How a nanobody meets a phenylalanine on an esterase surface

A phenylalanine on a helix stands out at this site: a greasy aromatic ring in a neighborhood that is otherwise largely polar and charged. It belongs to an SGNH hydrolase-type esterase domain-containing protein from Secundilactobacillus paracollinoides, and the binder is a nanobody. Both structures and outcomes here are computed by a model that judges predicted interfaces; nothing has been measured.

Target sequence: MLVTKQETLKNGMKYDYVQVANKPTVKGWVYSKWIRQMTMASLGDSITKGWTGSDYAANPYPEVTGTDMGMSVTNYGENNGEVTGDTNLDLTYNIEKHSFKNTDVITIAYGVNDYFHVLSLAKIQSVLDADLTESQTKYPDAQIVGILPMDCYVLDPDTNTYVNAGSTLYKDHAYTLGDVRDTEKAVYEKHNVKVINWADYESEFLPTDDSRLTFFGDNRLHPTAASYEKMGKVLATYLEANLK
Starting nanobody: QVQLQESGGGLVQAGGSLRLSCAASERLARINTIGWFRQGPGKEREFAAAIIWYFLDAYYADSVKGRFTISRDNDKNTVYLQMNSLKPDDTAVYYCAASDDSDYSGYYRPSKYDYWGQGTQVTVSS

Predicted starting complex, target first:
């Protein structure tokens, strides 16, 4: 669109005169609010908040996405946040505490802490299902995007070696982090929610097990500031292709 | 608020074994680090062992390496300290402690821990 004029009405509302580039006879006044900056609210845990293992990144991945796409971002990441928990750190509380009435995009990124806390897959499924139902009912104009937890590394105490939690069954778990991702993905798909899976970018982010030493600030879980930049740009590309 | 309760202390002969338990009032999974500290007669409280709940990384003071093993049971919300090959110098009150600090590199410092148990006496006779 080409903006050629702007006027302000007596009630303070602004209008732009625009012309559609590929249909030059389609032109007229549009409400300036309709060619406005989009807003994104990002719900999640320490990885959404931008913890690196020793400090907070100046630009967590949601803020990087916002800068790349020209969106205004509110970051609701909380350390130790869970899908299933009932505290002010967790998904349900933050969906209910905050209003998303004027939010265009809501991202939801939980699950790794439910995994570490060995919480029931059935409970993860039921809580996420209820929270998506509630959010879609309250905010039908918002676009919800699910973000599945990234692979991480854990010390196997029996072998004293680090293993990928996404693919390896770990001592106290009856399931893998990959099983958490599969559980969440099925719930998002049931709700017709677009979902991005960081594990699909593993060849870029974590091409080998030793890549954990450079991708993560703590060598296993929390991305470096540089890695948050990469993640934010990947999310931006995904949103550009998948938002209405 | 996390409340911690130690058990398993007692009197044992040198060379013997004891297993200490630390049960918590709330899920320890929300806590990043659980540690065991001990205080012998006339001594300052000193680090014995710690575990990072999420990763199961275990750390030990040099004086107990190879003899003590820290572990956890997520279902019972409990941390254990298995003490083998006990020596008279291991005689102390043993305290369980927990920290929710996201920077767990300070696991050996008492000042990093916000929640403390009441302690359990371990006495090793010669």
């Amino acid at each position: 669109m080409l903006v050629t004029k702007q006027e302000t009405l007596k009630n303070g509302m602004k209008y732009d005169y625009v012309q559609v580039a590929n249909k030059p006879t389609v032109k007229g006044w549009v409400y300036s609010k309709w060619i406005r900056q989009m807003t994104m609210a990002s719900l999640g845990d320490s990885i959404t908040k931008g913890w690196t293992g020793s400090d907070y990144a100046a630009n967590p991945y949601p803020e990087v996405t916002g800068t790349d796409m020209g969106m205004s971002v509110t970051n609701y990441g909380e350390n130790n946040g869970e899908v299933t928990g009932d505290t002010n750190l967790d998904l349900t509380y933050n969906i209910e505490k905050h209003s998303f009435k004027n939010t265009d995009v809501i991202t939801i990124a939980y699950g790794v802490n439910d995994y570490f806390h060995v919480l029931s897959l059935a409970k993860i499924q039921s809580v996420l299902d209820a929270d998506l139902t509630e959010s879609q009912t309250k905010y039908p104009d918002a676009q919800i995007v699910g973000i599945l937890p990234m692979d991480c590394y854990v010390l196997d105490p029996d072998t004293n070696t680090y293993v990928n939690a996404g693919s390896t069954l770990y001592k106290d778990h009856a399931y893998t982090l990959g099983d958490v991702r599969d559980t969440e993905k099925a719930v998002y798909e049931k709700h017709n929610v677009k979902v991005i899976n960081w594990a699909d970018y593993e060849s870029e982010f974590l091409p080998t097990d030793d890549s954990r030493l450079t991708f993560f600030g703590d060598n296993r879980l929390h991305p470096t500031a540089a890695s948050y930049e990469k993640m934010g740009k990947v999310l931006a590309t995904y949103l550009e292709a998948n938002l209405k | 608020q996390v409340q911690l309760q130690e058990s398993g202390g007692g009197l044992v002969q040198a060379g013997g074994s004891l297993r200490l338990s630390c049960a918590a009032s709330e899920r320890l999974a929300r806590i990043n680090t659980i540690g065991w500290f001990r205080q012998g007669p006339g001594k300052e409280r000193e680090f014995a062992a710690a575990i990072i709940w999420y990763f199961l990384d275990a750390y030990y003071a040099d004086s107990v390496k190879g003899r003590f093993t820290i572990s956890r049971d997520n279902d019972k919300n409990t941390v254990y300290l298995q003490m083998n090959s006990l020596k008279p110098d291991d005689t102390a009150v043993y305290y369980c402690a927990a920290s929710d600090d996201s920077d767990y590199s300070g696991y050996y410092r008492p000042s990093k821990y916000d929640y403390w148990g009441q302690g359990t006496q371990v006495t090793v006779s010669s």

Residues are numbered sequentially along each chain, not by an antibody scheme. The phenylalanine is the target's Phe116, with His117 beside it. In the starting model, the binder's Tyr54 and Phe55 pack against Phe116. Around them, the binder's Arg27 and Arg30 pair with the target's Glu82, its Asp57 with Arg220, and its Arg72 with Asp172. Each step below edits the incumbent, the best design so far.

Step 1
Problem: Leu56, in the binder's CDR2, packs against the target's Tyr170. Can a shorter side chain do the job, as in L56V?
Solution: L56V is expected to reduce affinity, so the starting design remains the incumbent. The model settles on no reliable placement for Val56. Valine is smaller, and probably fills the space beside Tyr170 less well.

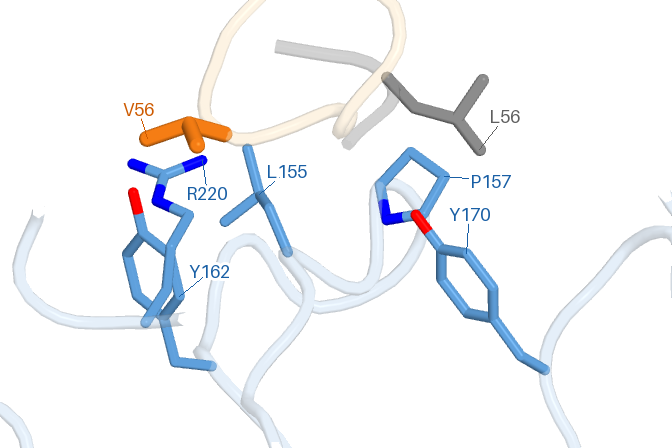
Close-up of L56V laid onto the earlier design's pose, with the old side chain gray, the new one orange and target residues including Tyr170 and Leu155 blue. Only one of the repeated predictions is pictured each time, with dashes for its possible hydrogen bonds; the text goes by what most predictions agree on, which may be fewer bonds.

Step 2
Problem: What if several contacts change at once, as in R27Y/Y54R/F55E/S102L? In the binder, Arg27 pairs with Glu82, Tyr54 hydrogen-bonds to Asn80 and His117 while packing on Phe116 and His117, Phe55 covers Phe116, Arg220 and Leu221, and Ser102 in CDR3 rests on Trp51.
Solution: The quadruple variant is predicted to bind far more weakly, and the incumbent stays. No dependable pose emerges. Losing a positive charge opposite Glu82 and placing a negative one near Phe116 could both hurt, but the edits cannot be separated.

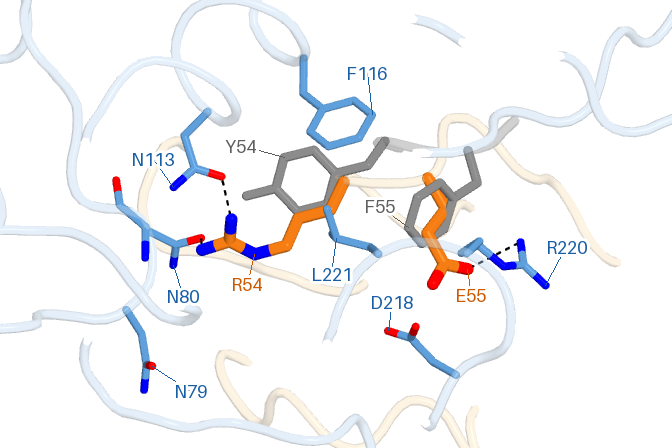
Close-up of Y54R and F55E with target residues including Asn80, Phe116 and Arg220.

Step 3
Problem: Ala29, in the binder's CDR1, packs on the target's His117 and hydrogen-bonds to it through its backbone. Does a larger, polar side chain add anything, as in A29H?
Solution: A29H is expected to leave affinity about unchanged, and the incumbent is kept. His29 retains both contacts with His117, while the binder's Arg27 loses its salt bridge with Glu82. The extra size brings no clear benefit.

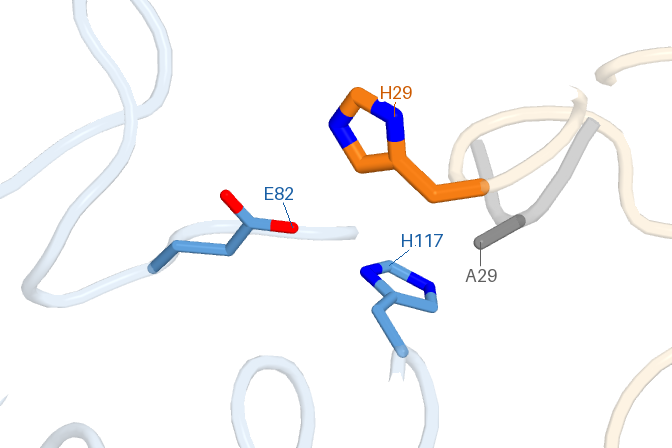
Close-up of A29H beside the target's Glu82 and His117.

Step 4
Problem: Tyr54 of the binder lies against Phe116 and His117 and hydrogen-bonds to Asn80 and His117. What happens when a small amide replaces the big ring, as in Y54N?
Solution: Y54N is predicted to bind more tightly and becomes the incumbent. Asn54 still packs on Phe116, though the tyrosine's hydrogen bonds are gone, and the binder's Leu56 now also reaches Lys171. Perhaps the smaller side chain simply fits this spot with less crowding.

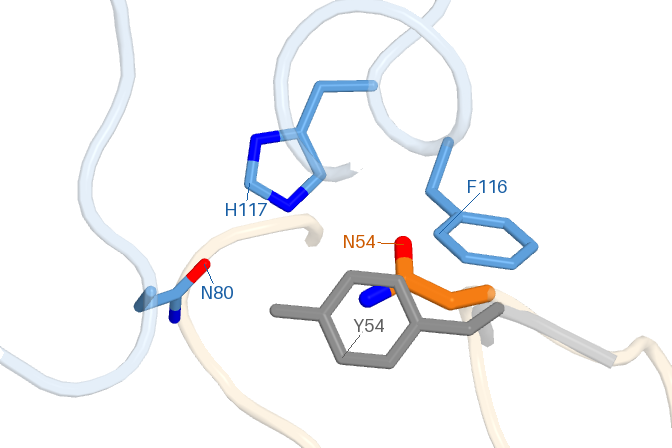
Close-up of Y54N with the target's Asn80, Phe116 and His117.

Step 5
Problem: The binder's Ser102 sits against the target's Trp51. Would a nonpolar, rigid residue suit that aromatic surface, as in S102P?
Solution: S102P is expected to enhance affinity, and it joins Y54N in the new incumbent. Pro102 keeps the contact with Trp51. Elsewhere, the binder's Arg30 gains a hydrogen bond to Asn88 and packs on Leu89, and Arg72 bonds to the backbone of Phe116, while Ala29 loses its hold on His117. A nonpolar proline probably matches tryptophan better than serine does.

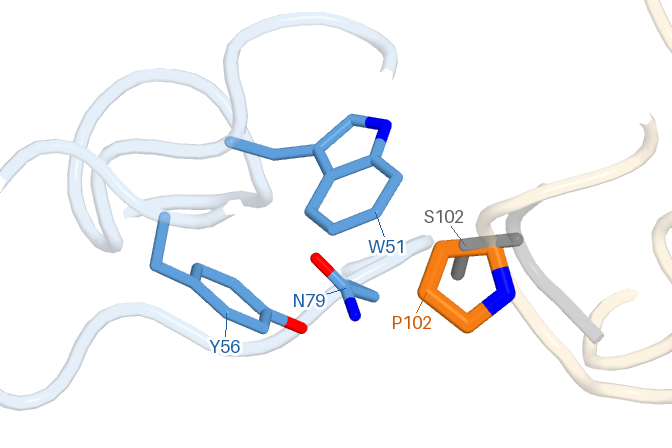
Close-up of S102P near the target's Trp51, Tyr56 and Asn79.

Step 6
Problem: Asp57 of the binder forms a salt bridge with the target's Arg220. Can an aromatic ring stand in for the charge, as in D57Y?
Solution: D57Y is predicted to bind much more weakly, so the incumbent is unchanged. Tyr57 has no trustworthy modelled position. The likely reason is electrostatic: tyrosine is neutral and cannot replace the salt bridge.

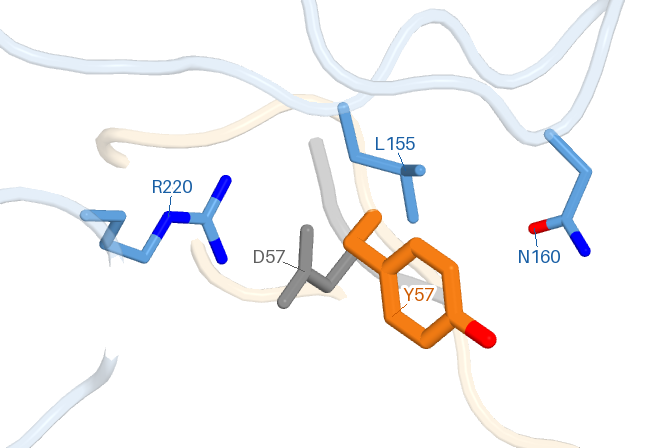
Close-up of D57Y laid onto the earlier design's pose, near the target's Arg220, Leu155 and Asn160.

Step 7
Problem: Asp114, late in the binder's CDR3, makes no lasting contact with the target. Does its charge matter anyway, as D114N would test?
Solution: Hardly: D114N is expected to bind about as tightly as the incumbent, which stays. Asn114 touches nothing on the target either. Two framework contacts disappear from the model, Arg72 with Asp172 and Asn74 with Val118, without a clear change in the outcome.

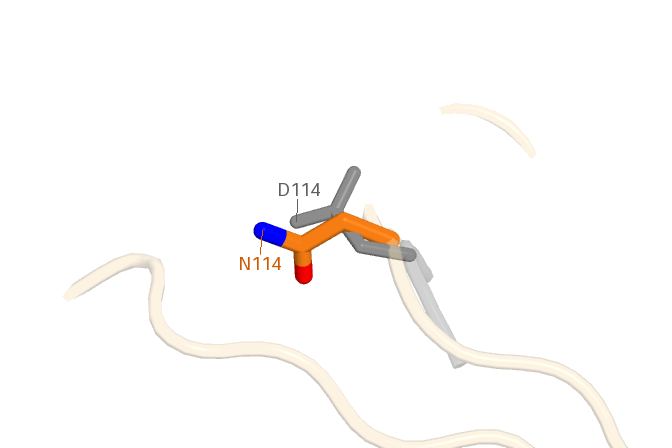
Close-up of D114N, with no target residue near enough to be drawn.

Step 8
Problem: The binder's Asp103 neighbors Pro102 and also packs on the target's Trp51. Can its charge be reversed, as in D103R?
Solution: D103R is expected to reduce affinity sharply, and the incumbent holds. Arg103 still lies against Trp51, so that contact does not explain the drop. The binder's Arg72 loses its salt bridge with Asp172, and the reversed charge itself may be unwelcome here.

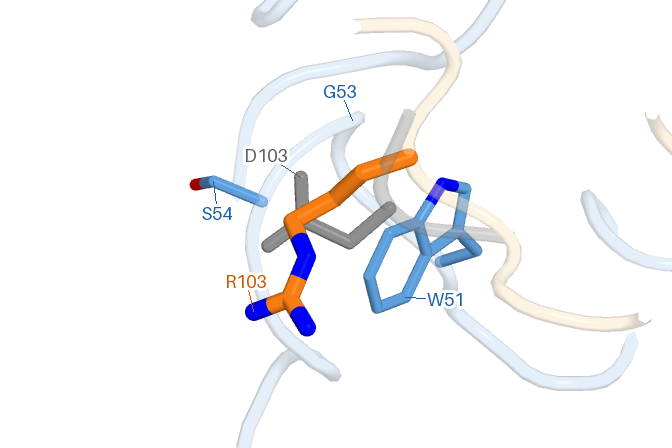
Close-up of D103R with the target's Trp51, Gly53 and Ser54.

Step 9
Problem: Leu56 of the binder now packs on both Tyr170 and Lys171. Is its shape important, or only its size, as L56I asks?
Solution: L56I is predicted to bind far more weakly, leaving the incumbent in place. Ile56 grazes Phe116 and Tyr170, and the binder loses Phe55's backbone hydrogen bond to Tyr170 along with the framework contacts to Asp172 and Val118. Isoleucine is as large as leucine but branches closer to the backbone, as valine does, so shape probably matters.

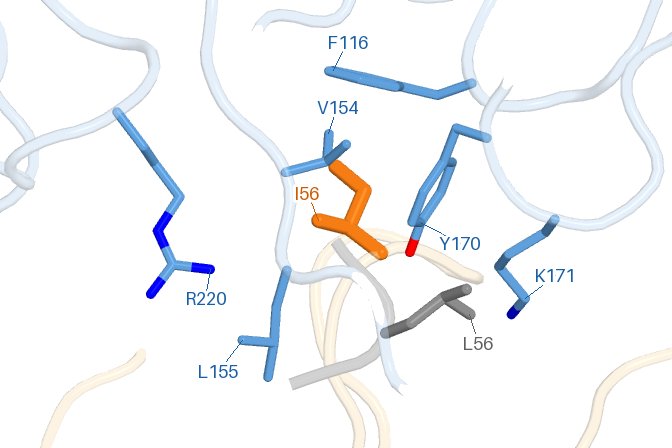
Close-up of L56I among target residues including Phe116, Tyr170 and Lys171.

Step 10
Problem: In the incumbent, the binder's Ala29 makes only slight contact with Asn80, Glu82 and His117. Would a bigger greasy side chain use the space, as in A29L?
Solution: A29L is expected to reduce affinity, so the incumbent remains. Yet Leu29 packs on His117 and regains the backbone hydrogen bond to it, and the binder's Arg30 pairs with Glu82 again while losing Asn88. These contacts do not explain the poorer prediction.

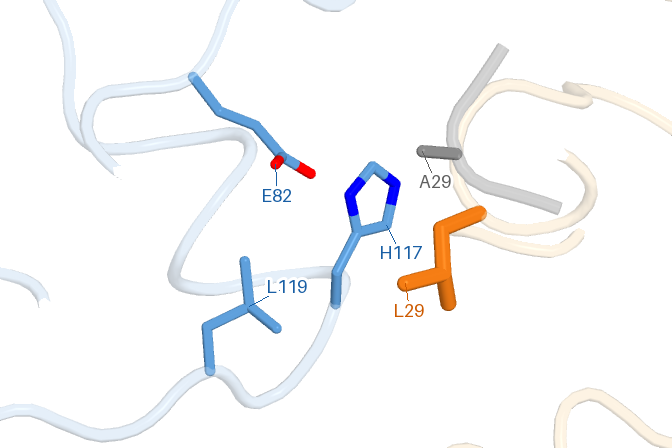
Close-up of A29L with the target's Glu82, His117 and Leu119.

Step 11
Problem: The binder's Phe55 packs on Phe116, Arg220 and Leu221, and its backbone bonds to Tyr170. Could an acid pair with Arg220 instead, as in F55D?
Solution: F55D is predicted to bind far more weakly, and the incumbent stands. The whole pose shifts, Asp55 has only light contact with Phe116, Val154 and Arg220, and Arg72 loses its bonds to Phe116 and Asp172. A small charged group is probably a poor substitute for a ring against Phe116 and Leu221.

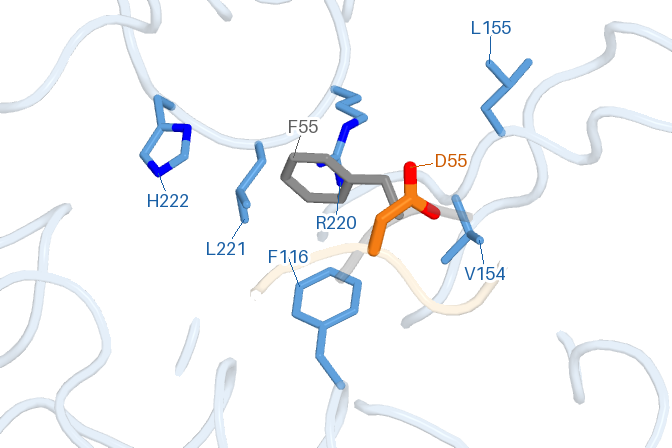
Close-up of F55D with target residues including Phe116, Arg220 and Leu221.

Step 12
Problem: Trp53 of the binder only brushes the target's His117. Is so large a residue needed there, as W53S asks?
Solution: W53S is expected to reduce affinity greatly, so the incumbent is retained. The model gives no firm placement for Ser53. The original contact was too slight to account for the loss, though removing so much aromatic bulk may disturb the loop.

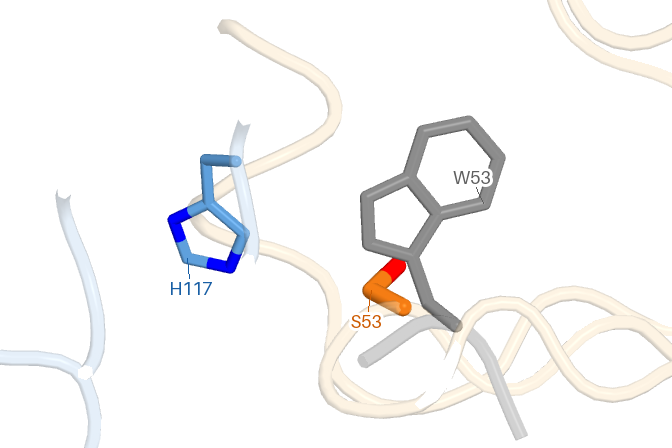
Close-up of W53S beside the target's His117.

Step 13
Problem: Does the binder's Phe55, packed on Phe116, Arg220 and Leu221, need to be aromatic, or will any greasy side chain do, as in F55I?
Solution: F55I is predicted to bind much more weakly, and the incumbent carries on. Its pose cannot be relied on. Isoleucine is nonpolar but lacks the flat ring, which suggests that greasiness alone is not enough.

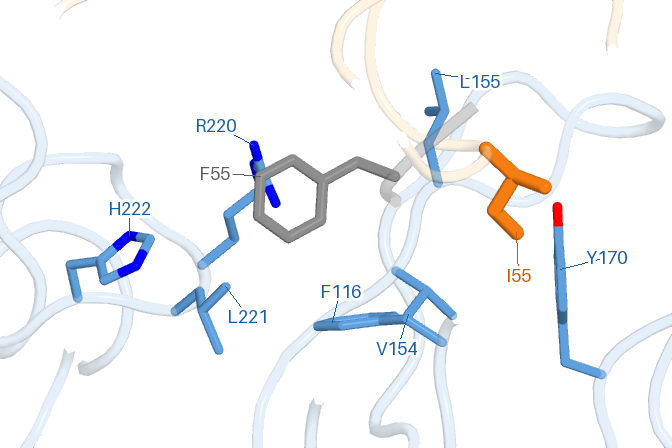
Close-up of F55I with target residues including Phe116, Tyr170 and Arg220.

Step 14
Problem: Can R27K/L56V/P102M/D103P work together? In the binder, Arg27 pairs with Glu82, Leu56 packs on Tyr170 and Lys171, and Pro102 and Asp103 both rest on Trp51.
Solution: The combination is expected to bind far more weakly, leaving the incumbent as it was. No contacts can be read with confidence. L56V was already unfavorable alone in the starting design, but the other edits' shares remain unknown.

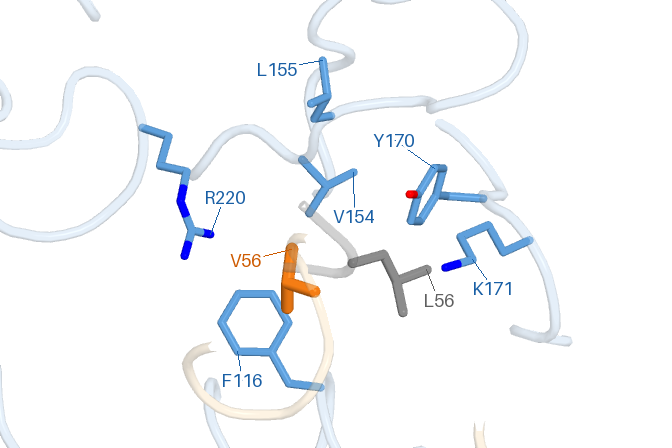
Close-up of L56V with target residues including Tyr170, Lys171 and Phe116.

Step 15
Problem: What do edits largely away from the target do, as in I34V/Y104I/S111E/D114N? Of the four original binder residues, only Tyr104 comes near the target, lightly touching Arg220.
Solution: The set is predicted to bind more tightly, and all four edits enter the incumbent. None of the new residues makes a steady target contact, so the interface does not explain the gain, and no single edit can claim it.

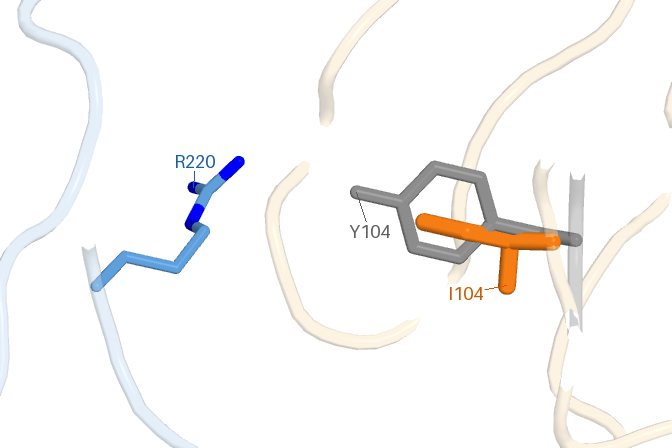
Close-up of Y104I near the target's Arg220.

Step 16
Problem: How does the incumbent respond to N54Y/L56G/P102E/I104D? The binder's Asn54 packs on Phe116 and hydrogen-bonds to His117, Leu56 packs on Tyr170, Pro102 rests on Trp51, and Ile104 touches nothing.
Solution: This variant is expected to reduce affinity drastically, and the incumbent is kept. The model offers no reliable pose. Glycine has no side chain to cover Tyr170, which may contribute, but the four edits cannot be untangled.

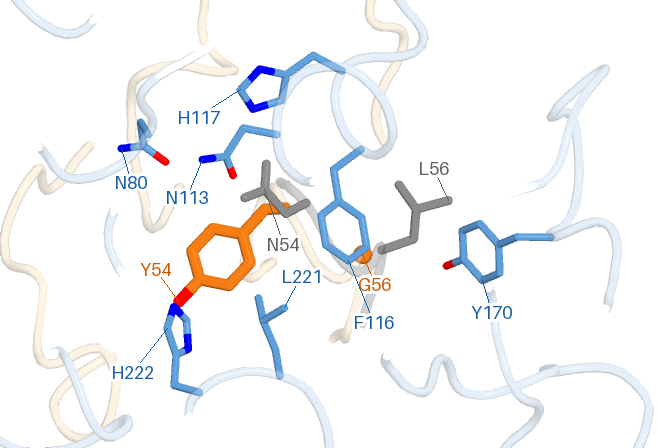
Close-up of N54Y and L56G with target residues including Phe116, His117 and Tyr170.

The overall best is therefore the design from Step 15, carrying Y54N/S102P/I34V/Y104I/S111E/D114N. It is predicted to bind far more tightly than the start.

Final nanobody: QVQLQESGGGLVQAGGSLRLSCAASERLARINTVGWFRQGPGKEREFAAAIIWNFLDAYYADSVKGRFTISRDNDKNTVYLQMNSLKPDDTAVYYCAASDDPDISGYYRPEKYNYWGQGTQVTVSS

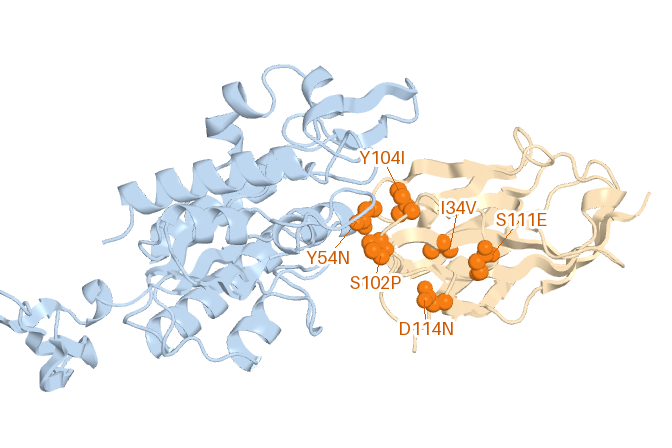
The whole final complex, with the target pale blue, the binder pale orange and the side chains that differ from the start shown as orange spheres.

What does this target want from a binder? The predictions favor an aromatic phenylalanine at position 55, against Phe116, Arg220 and Leu221; both aspartate and isoleucine fare far worse there. Position 56 favors leucine beside Tyr170, with valine and isoleucine both poorer. Position 57 favors an acid facing Arg220, and position 53 favors keeping tryptophan, for reasons the contacts leave open.

At position 54, compact asparagine is preferred to tyrosine, and at 102, proline is preferred to serine against Trp51. Position 103 is best left as aspartate rather than turned positive. Position 29 tolerates histidine but not leucine, so filling that space earns nothing.

Arg27, Arg30 and Arg72 suggest a use for positive charge near Glu82 and Asp172, but Arg27 was changed only in combinations, and the other two never were. The edits at 34, 104, 111 and 114 help as a set, without showing which matters. Above all, the predictions advise against losing the ring at 55, the leucine at 56 or the acid at 57.